# Reading a minibinder interface with a DUF2620 protein

The starting design is a 66-residue minibinder that lays two helices against a DUF2620 domain-containing protein from the Terrabacteria group.

Target sequence: MIRIVVGGQLAKDEIVAAVQKCGGDQVQVTKKGDMQAAMDIKSGAADFYLGSCQTGGGGSLAMAIALCGYNDCLTVASSGHVMSDAEIADAVRSGKRCFGFVVESVDSVVPVLVRAMLEKNGTEG

Starting design: SNMSKLEILGPLVEAFKFMVRESDDKEEVVRYILETARLNGFSPAELRELRVKFSLLFDYLKEQQQ

Modelled complex:
């Protein structure tokens, strides 16, 4: 089971719904404030962090970057650019744990993220 | 479970610094940090004090970006 924590201040219920739809019983998804969500990643109480904001993942990732480090975090969709499905999946495979994206991209990036997370965990093997 | 308020301030300042580097929107950045503090148990009186301090810190950090 993969433990996903949803931070940020926008669209949290939409992110939770998208995660549950893609992961079913293979995921546990929880909403938390940014600080506690980032602490769960740092401590190993959660496996992945997702957060959204208006124009990019910057605000939704600031606390995760501060607590977990820049190299663990990646914005996968901003107002001007959305990474390809392959780039998103590669980021998960390479060890990124915290992902930020614009609110309008929830339905396009969350399924790709969750499928890659499940593949990395070996639950689809 | 919960970090003390003293333990929370360090991460808040670090997150604020990252946001200031990437945004010129002082009101948005300060509002975001104060909401984070509020969700972590800072009182209204403490938030009013933090607003002043973060507003000044924003200006200081922008001057240092020259």
């Amino acid at each position: 089971m993969i433990r996903i924590v949803v931070g940020g201040q926008l669209a949290k219920d939409e992110i939770v719904a998208a995660v549950q739809k893609c992961g079913g019983d293979q995921v546990q998804v929880t909403k938390k404030g940014d600080m506690q969500a980032a602490m769960d990643i740092k401590s190993g109480a959660a496996d992945f962090y997702l957060g959204s904001c208006q124009t990019g993942g910057g605000g939704s990732l600031a606390m995760a970057i501060a607590l977990c480090g820049y190299n663990d975090c990646l914005t996968v969709a901003s107002s001007g650019h959305v990474m390809s499905d392959a780039e998103i999946a590669d980021a998960v495979r390479s060890g990124k744990r915290c992902f930020g994206f614009v609110v309008e991209s929830v339905d396009s990036v969350v399924p790709v993220l969750v499928r890659a997370m499940l593949e990395k965990n070996g639950t689809e093997g | 479970s919960n970090m003390s308020k003293l333990e929370i301030l360090g991460p808040l300042v670090e997150a604020f610094k990252f946001m200031v580097r990437e945004s010129d929107d002082k009101e948005e950045v300060v509002r975001y940090i104060l909401e984070t503090a509020r969700l972590n148990g800072f009182s209204p009186a403490e938030l009013r004090e933090l607003r002043v301090k973060f507003s000044l810190l924003f200006d200081y950090l922008k001057e240092q970006q020259q």

Along the binder's first helix, Ile8 meets target Met35, Pro11 meets target Leu67, and Ala15 sits against target Ala62 and Met63. Further on, Phe18 rests on target Ile65, and Met19 covers target Gly59 and Ala62. From the binder's second helix, Tyr32 hydrogen-bonds to target Asp34 and the backbone of target Gly59. Binder Tyr32 and Glu35 both touch target Gln9, while binder Asn40 reaches target Met35. In the binder's opening loop, Met3 lies across target Met35 and Met39.

All structures here are computed, and every change in binding is a prediction rather than a measurement. Each design is made from the current lead, initially the starting design, and compared with it.

## Around target Met35

The first design combines M3A and N40F, and it ranks worse. Alanine shortens the binder side chain that reached target Met35 and Met39, while phenylalanine puts a large ring where binder Asn40 met Met35. The model cannot place this binder reliably, so lost contact and crowding are both only possibilities.

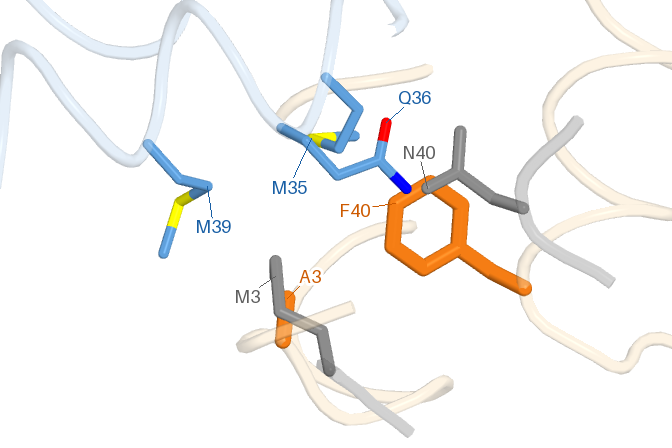
M3A and N40F near target Met35, Gln36 and Met39, with old side chains gray, new ones orange and target residues blue. These views use one predicted model apiece and draw its polar contacts as dashes; some don't hold up in repeat predictions, and the text doesn't count them.

With S1Q and N40I, the ranking is essentially unchanged, and the starting design stays the lead. Binder Ser1 only grazed target Gln36, and isoleucine at binder position 40 is a plausible nonpolar neighbour for target Met35. No dependable pose shows whether it makes that contact.

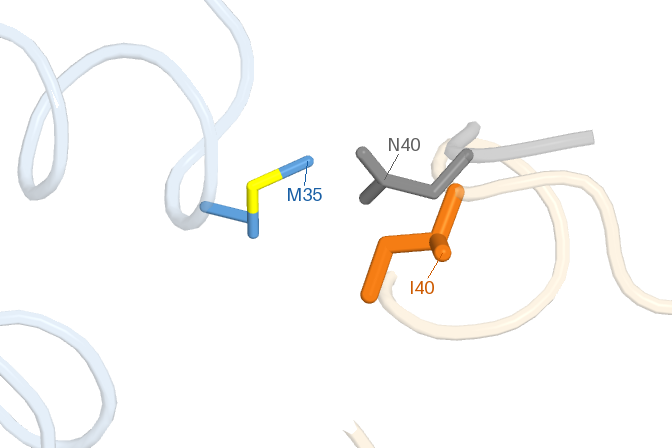
N40I beside target Met35.

## The surface around target Gly59 and Ala62

M19Q makes the modelled interaction weaker. Binder Met19 covered target Gly59 and Ala62, which have no polar side chains. Glutamine is similar in length, but its amide is costly to bury without a partner. That is a likely explanation, although the new placement is uncertain.

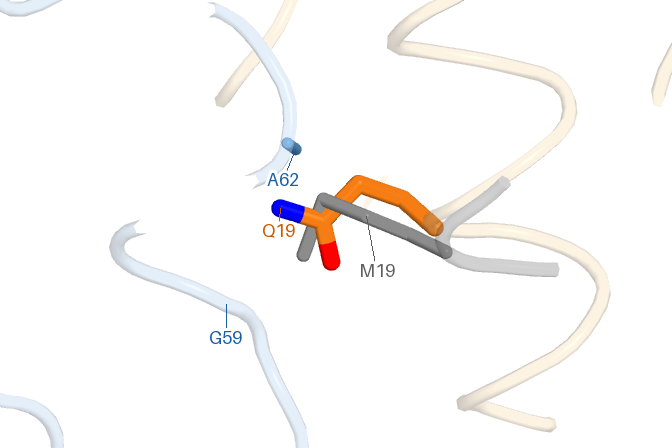
M19Q with target Gly59 and Ala62.

The A15W design is less likely to bind, by the model. The methyl group of binder Ala15 fitted against target Ala62 and Met63, where helix approaches helix. Tryptophan yields no trustworthy pose, probably because its double ring needs more room than this spot offers.

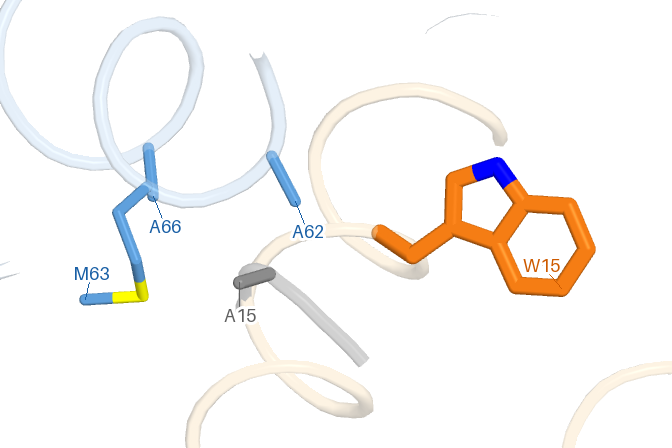
A15W with target Ala62, Met63 and Ala66.

Pairing S1G with Y32K ranks worse. Binder Ser1 had little contact to lose, whereas Tyr32 lay against target Gln9 and Gly59 and made hydrogen bonds. Lysine could in principle pair with target Asp34, but it lacks the flat ring. Losing tyrosine is the likelier cause, though the mutations are not separated and the pose is unresolved.

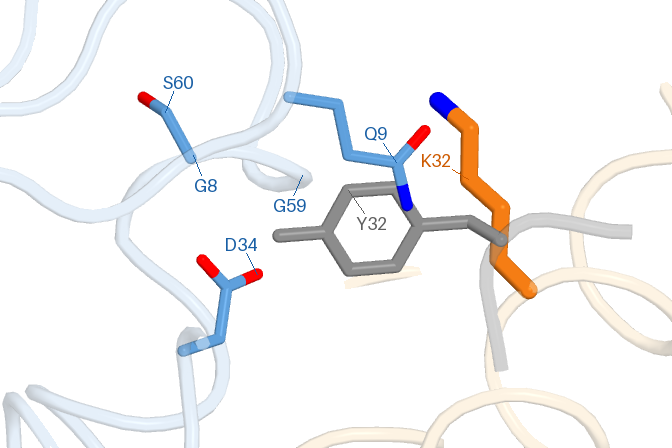
Y32K among target Gly8, Gln9, Asp34, Gly59 and Ser60.

## The second helix and its neighbours

With T36V, the modelled interaction gets stronger, and this design becomes the current lead. Binder Thr36 only brushed target Gln9 and Met63, while valine settles against target Met35. The swap keeps the branched shape and replaces a hydroxyl with a methyl, which presumably suits the greasy methionine. Elsewhere, binder Glu14 gains contact with target Ala66, and binder Tyr32 stops resting on target Gly59.

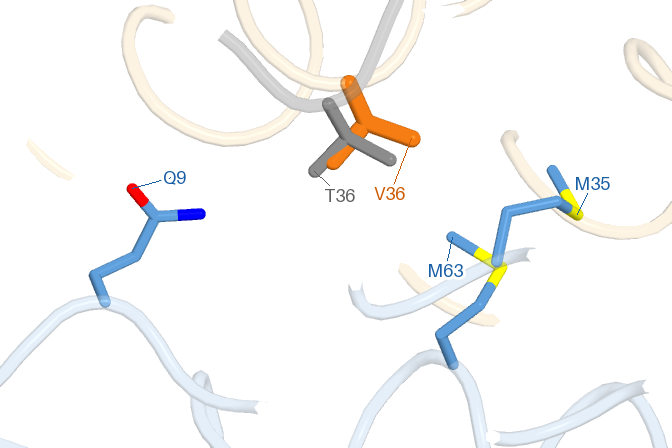
T36V with target Gln9, Met35 and Met63.

A15E together with V36W ranks far worse, and the model finds no reliable arrangement. Glutamate brings a charge to where binder Ala15 met the nonpolar target Ala62 and Met63. Tryptophan adds considerable bulk where binder Val36 met target Met35. Either could disrupt the fit.

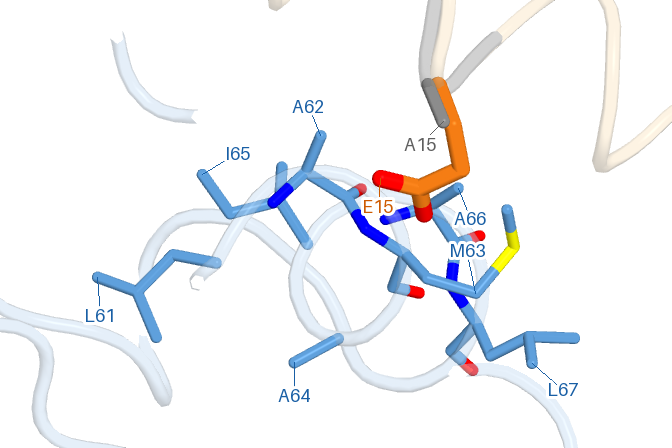
A15E laid onto the earlier design's pose, with target residues Leu61 through Leu67.

The design carrying P11Q and N40D is much less likely to bind, by the model. In the current lead, binder Pro11 touches target Leu67, and binder Asn40 touches target Met35 while hydrogen-bonding to target Gln36. The mutations put an amide beside the leucine and a negative charge beside the methionine. Both may be poor matches, but the new contacts cannot be established.

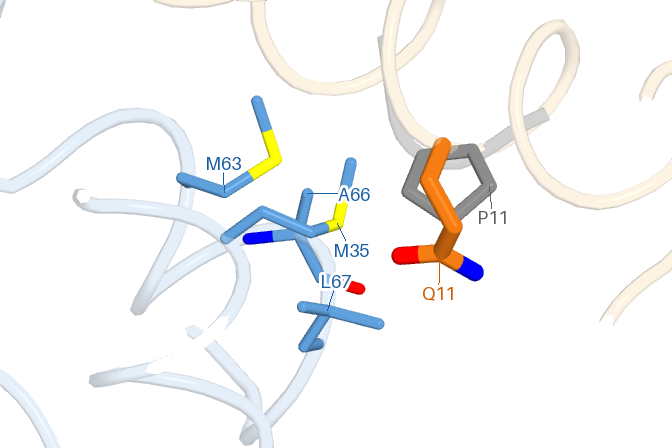
P11Q laid onto the earlier design's pose, near target Met35, Met63, Ala66 and Leu67.

E35H weakens the modelled interaction. Binder Glu35 has no lasting target contact in the current lead, and histidine only skims target Gln9. Binder Phe18 gains contact with target Gly58 and Ala62, so the contacts do not explain the decline.

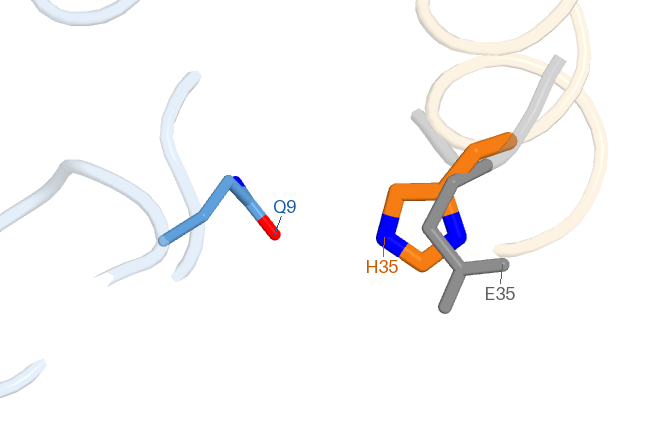
E35H beside target Gln9.

## Along the first helix

Together, I8K and P11T rank better, and both are carried forward. Binder Lys8 touches target Met35 as isoleucine did, probably through the hydrocarbon part of its side chain. Binder Thr11 keeps proline's contact with target Leu67 and also reaches Met35. Replacing proline restores a backbone NH too, which may steady the helix, but neither mutation can be credited alone.

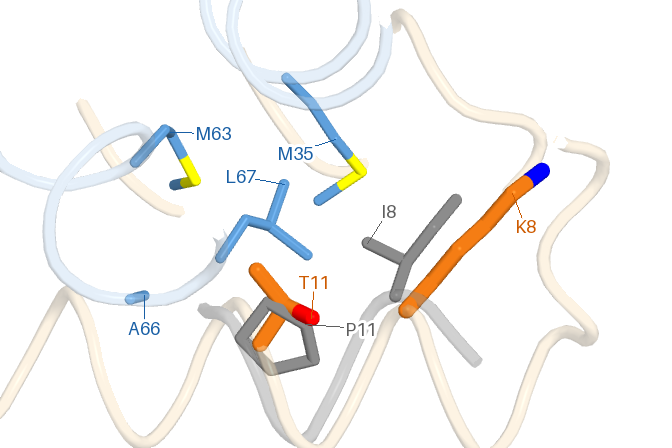
P11T and I8K with target Met35, Met63, Ala66 and Leu67.

E22K leaves the modelled interaction about the same and is not kept. Either side chain at binder position 22 makes only glancing contact with target Gly57, suggesting that charge matters little at this edge. Binder Met3 picks up contact with target Met35, without evident benefit.

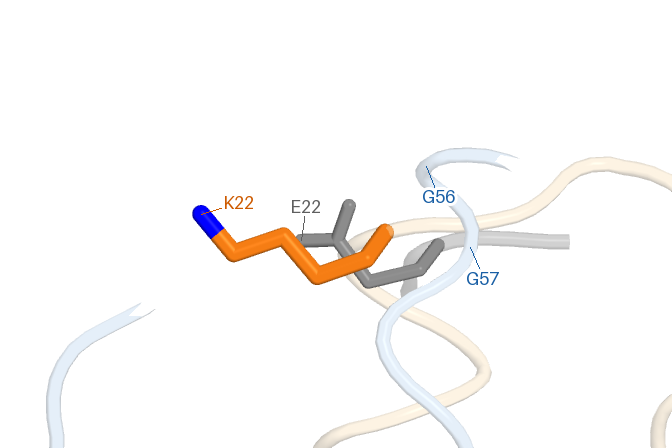
E22K near target Gly56 and Gly57.

With K8D and L12V, the modelled interaction gets much weaker. Binder Lys8 and Leu12 both lay against target Met35. Aspartate is short and charged, while valine has less reach than leucine and favors helices less. The pair may leave the methionine poorly covered, though there is no reliable pose to confirm it.

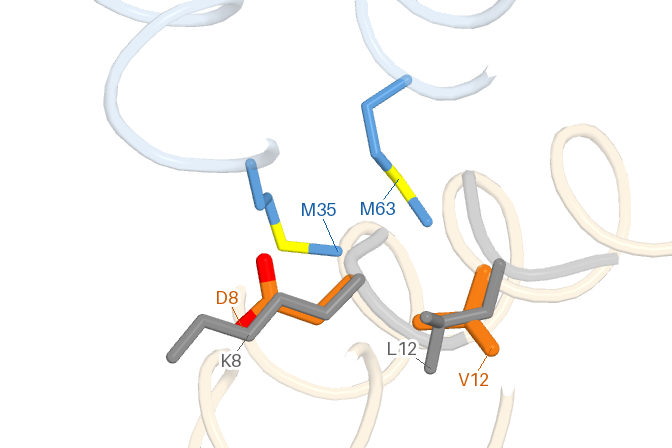
L12V and K8D laid onto the earlier design's pose, with target Met35 and Met63.

## The aromatic contacts

The combination of S1F and Y32W ranks far worse, leaving the binder's placement uncertain. Binder Ser1 was only just in reach of target Met39, while Tyr32 touched target Gln9 and hydrogen-bonded to target Asp34. Tryptophan is aromatic but larger, and it lacks the hydroxyl. That mismatch is a plausible cause, though the new phenylalanine may contribute.

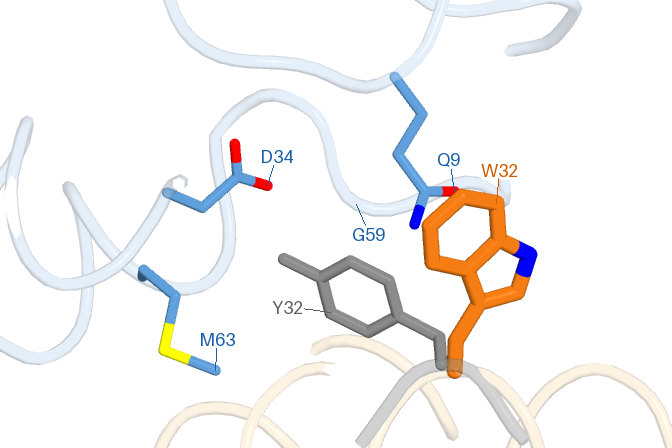
Y32W laid onto the earlier design's pose, with target Gln9, Asp34, Gly59 and Met63.

F18Y makes the design less likely to bind, by the model. The ring at binder position 18 still rests on target Ile65, and binder Met3 gains contact with target Met35. These contacts offer no clear explanation. Perhaps the added hydroxyl is poorly accommodated beside a nonpolar surface.

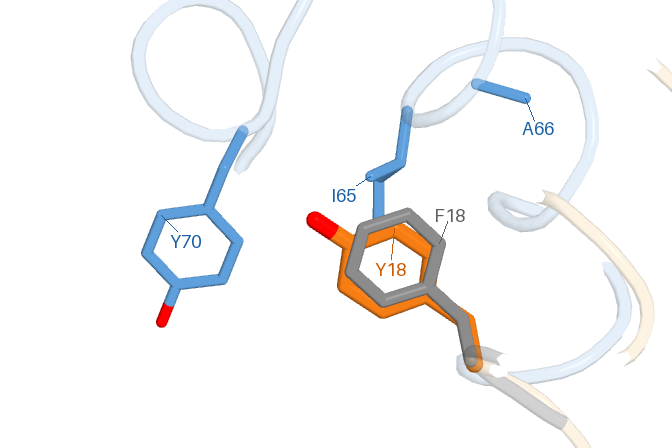
F18Y with target Ile65, Ala66 and Tyr70.

## The opening loop and the first helix

A design with S1A and K8M ranks worse. Binder Ala1 brushes target Met39 as serine did, and binder Met8 keeps lysine's contact with target Met35. The contacts leave the result unexplained, but they show that a more hydrophobic neighbour for Met35 does not guarantee a gain.

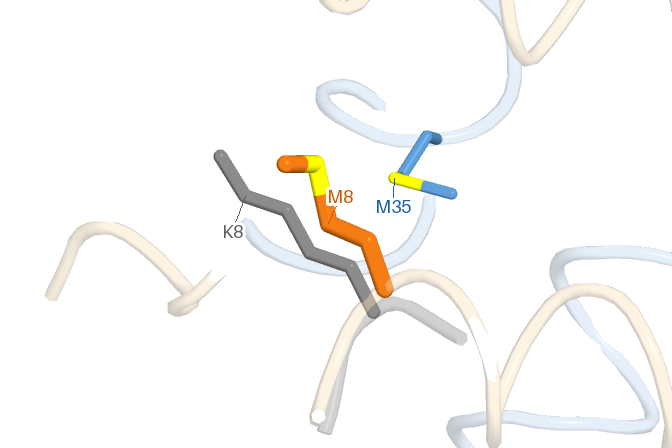
K8M beside target Met35.

S4T with E14K strengthens the modelled interaction, giving a new lead. Neither serine nor threonine at binder position 4 holds a target contact. Binder Lys14 lies against target Ala66, which glutamate only grazed in the preceding lead, so its longer hydrocarbon stretch may help. The mutations are not tested apart, however. Binder Met3 also gains contact with target Met35, as it does in some designs that fail to improve.

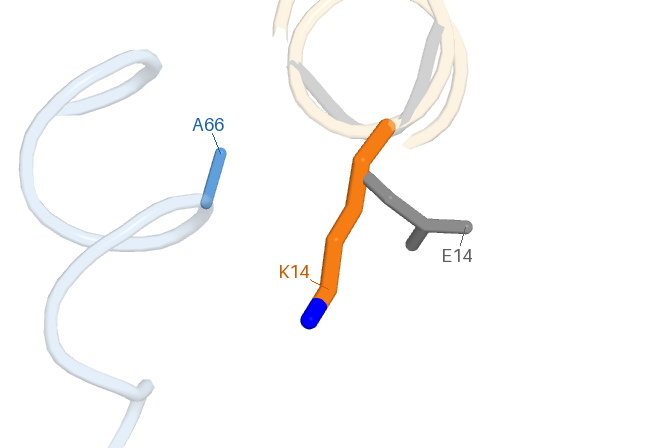
E14K beside target Ala66.

## Around target Gln9, Asp34 and Met35

By the model, Y32S is much less likely to bind. Serine keeps a hydroxyl but is probably too short to reach target Asp34 or cover target Gln9 as binder Tyr32 did, and no dependable pose emerges. This single mutation isolates the tyrosine's importance. Alongside the lysine and tryptophan designs, it suggests that the site favors a hydroxyl held out on a ring.

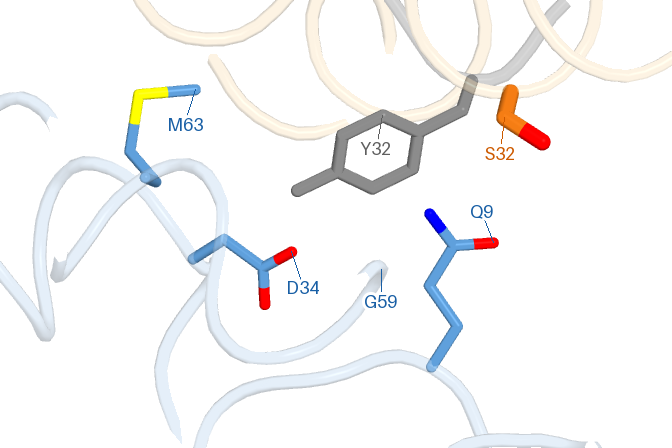
Y32S with target Gln9, Asp34, Gly59 and Met63.

T11I and L12S together make the modelled interaction far weaker. Binder Thr11 spanned target Met35 and Leu67, and binder Leu12 also met Met35. Isoleucine adds bulk, while serine replaces a large nonpolar side chain with a small polar one. The new pose is unresolved. Both designs that shorten Leu12 fare very poorly, which points to that residue, although each carries another mutation.

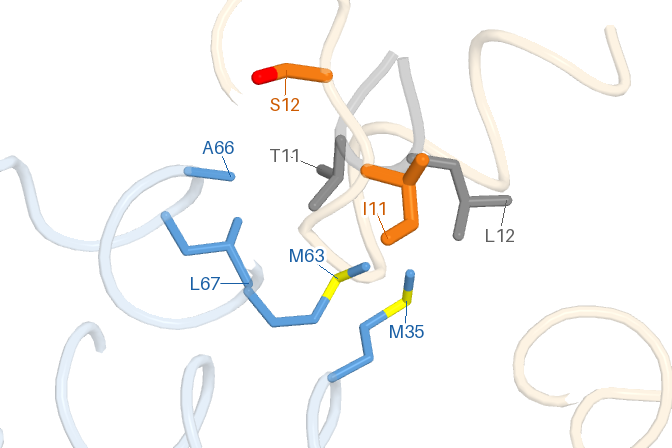
T11I and L12S laid onto the earlier design's pose, with target Met35, Met63, Ala66 and Leu67.

E35H combined with L39E ranks better, and both mutations are kept. Neither binder position had a stable target contact in the preceding lead. Now binder His35 hydrogen-bonds to target Gln9, binder Glu39 lightly touches target Gly33 and Asp34, and binder Leu12 extends to target Met63. Since E35H alone ranks worse in an earlier lead, histidine is not favorable in every setting. Glu39, one helical turn away, may orient it, or the gain may depend on L39E itself or on the intervening mutations.

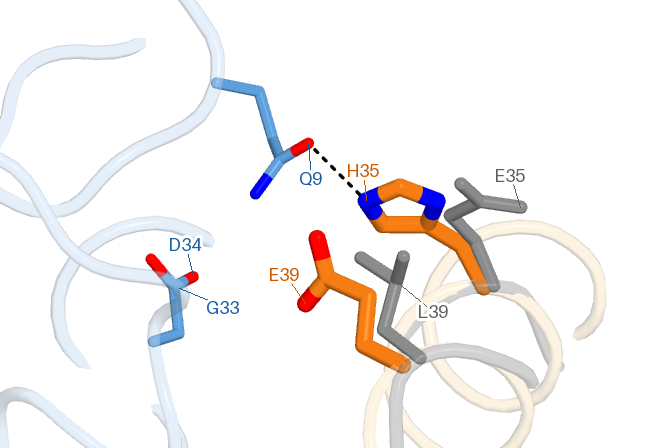
E35H and L39E with target Gln9, Gly33 and Asp34.

## The interface as a whole

This last design is the best overall. It carries S4T, I8K, P11T, E14K, E35H, T36V and L39E, ranks far better than the start, and has a confidently predicted interface.

Final design: SNMTKLEKLGTLVKAFKFMVRESDDKEEVVRYILHVARENGFSPAELRELRVKFSLLFDYLKEQQQ

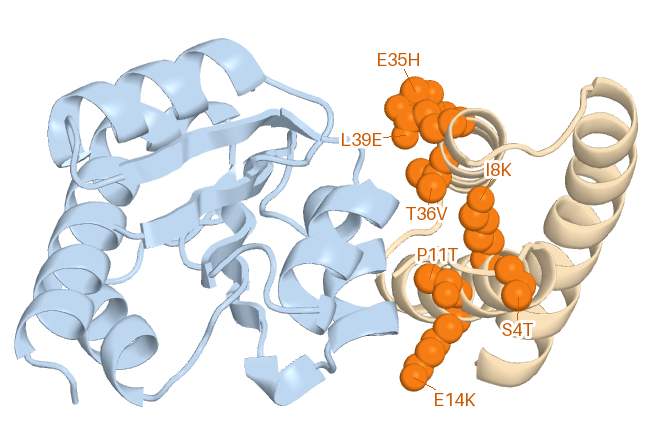
The final complex, with the target pale blue, the binder pale orange and the side chains that differ from the start as orange spheres.

The predictions favor a binder that closely covers the target's nonpolar surface. Binder Met3, Lys8, Thr11, Leu12, Val36 and Asn40 surround target Met35, with Leu12 and Val36 also reaching target Met63. Valine over threonine at binder position 36 is the one gain traced to a single mutation. Along the target helix from Ala62 to Leu67, the preferred binder residues are a small Ala15 and nonpolar Phe18 and Met19. Binder Lys8, Thr11 and Lys14 also fit well, though each arrives as part of a pair.

On the polar side, the predictions favor keeping binder Tyr32, which lies against target Gln9 and hydrogen-bonds to target Asp34 and the backbone of target Gly59. Binder His35 adds a hydrogen bond to target Gln9 in the design that also has Glu39.

The changes to avoid, by the model, are replacing binder Tyr32, putting bulk at position 15, and adding polarity at 18 or 19. Paired mutations also argue, less directly, against shortening binder Leu12, placing a large ring at 36, or introducing an acidic side chain at 8, 15 or 40.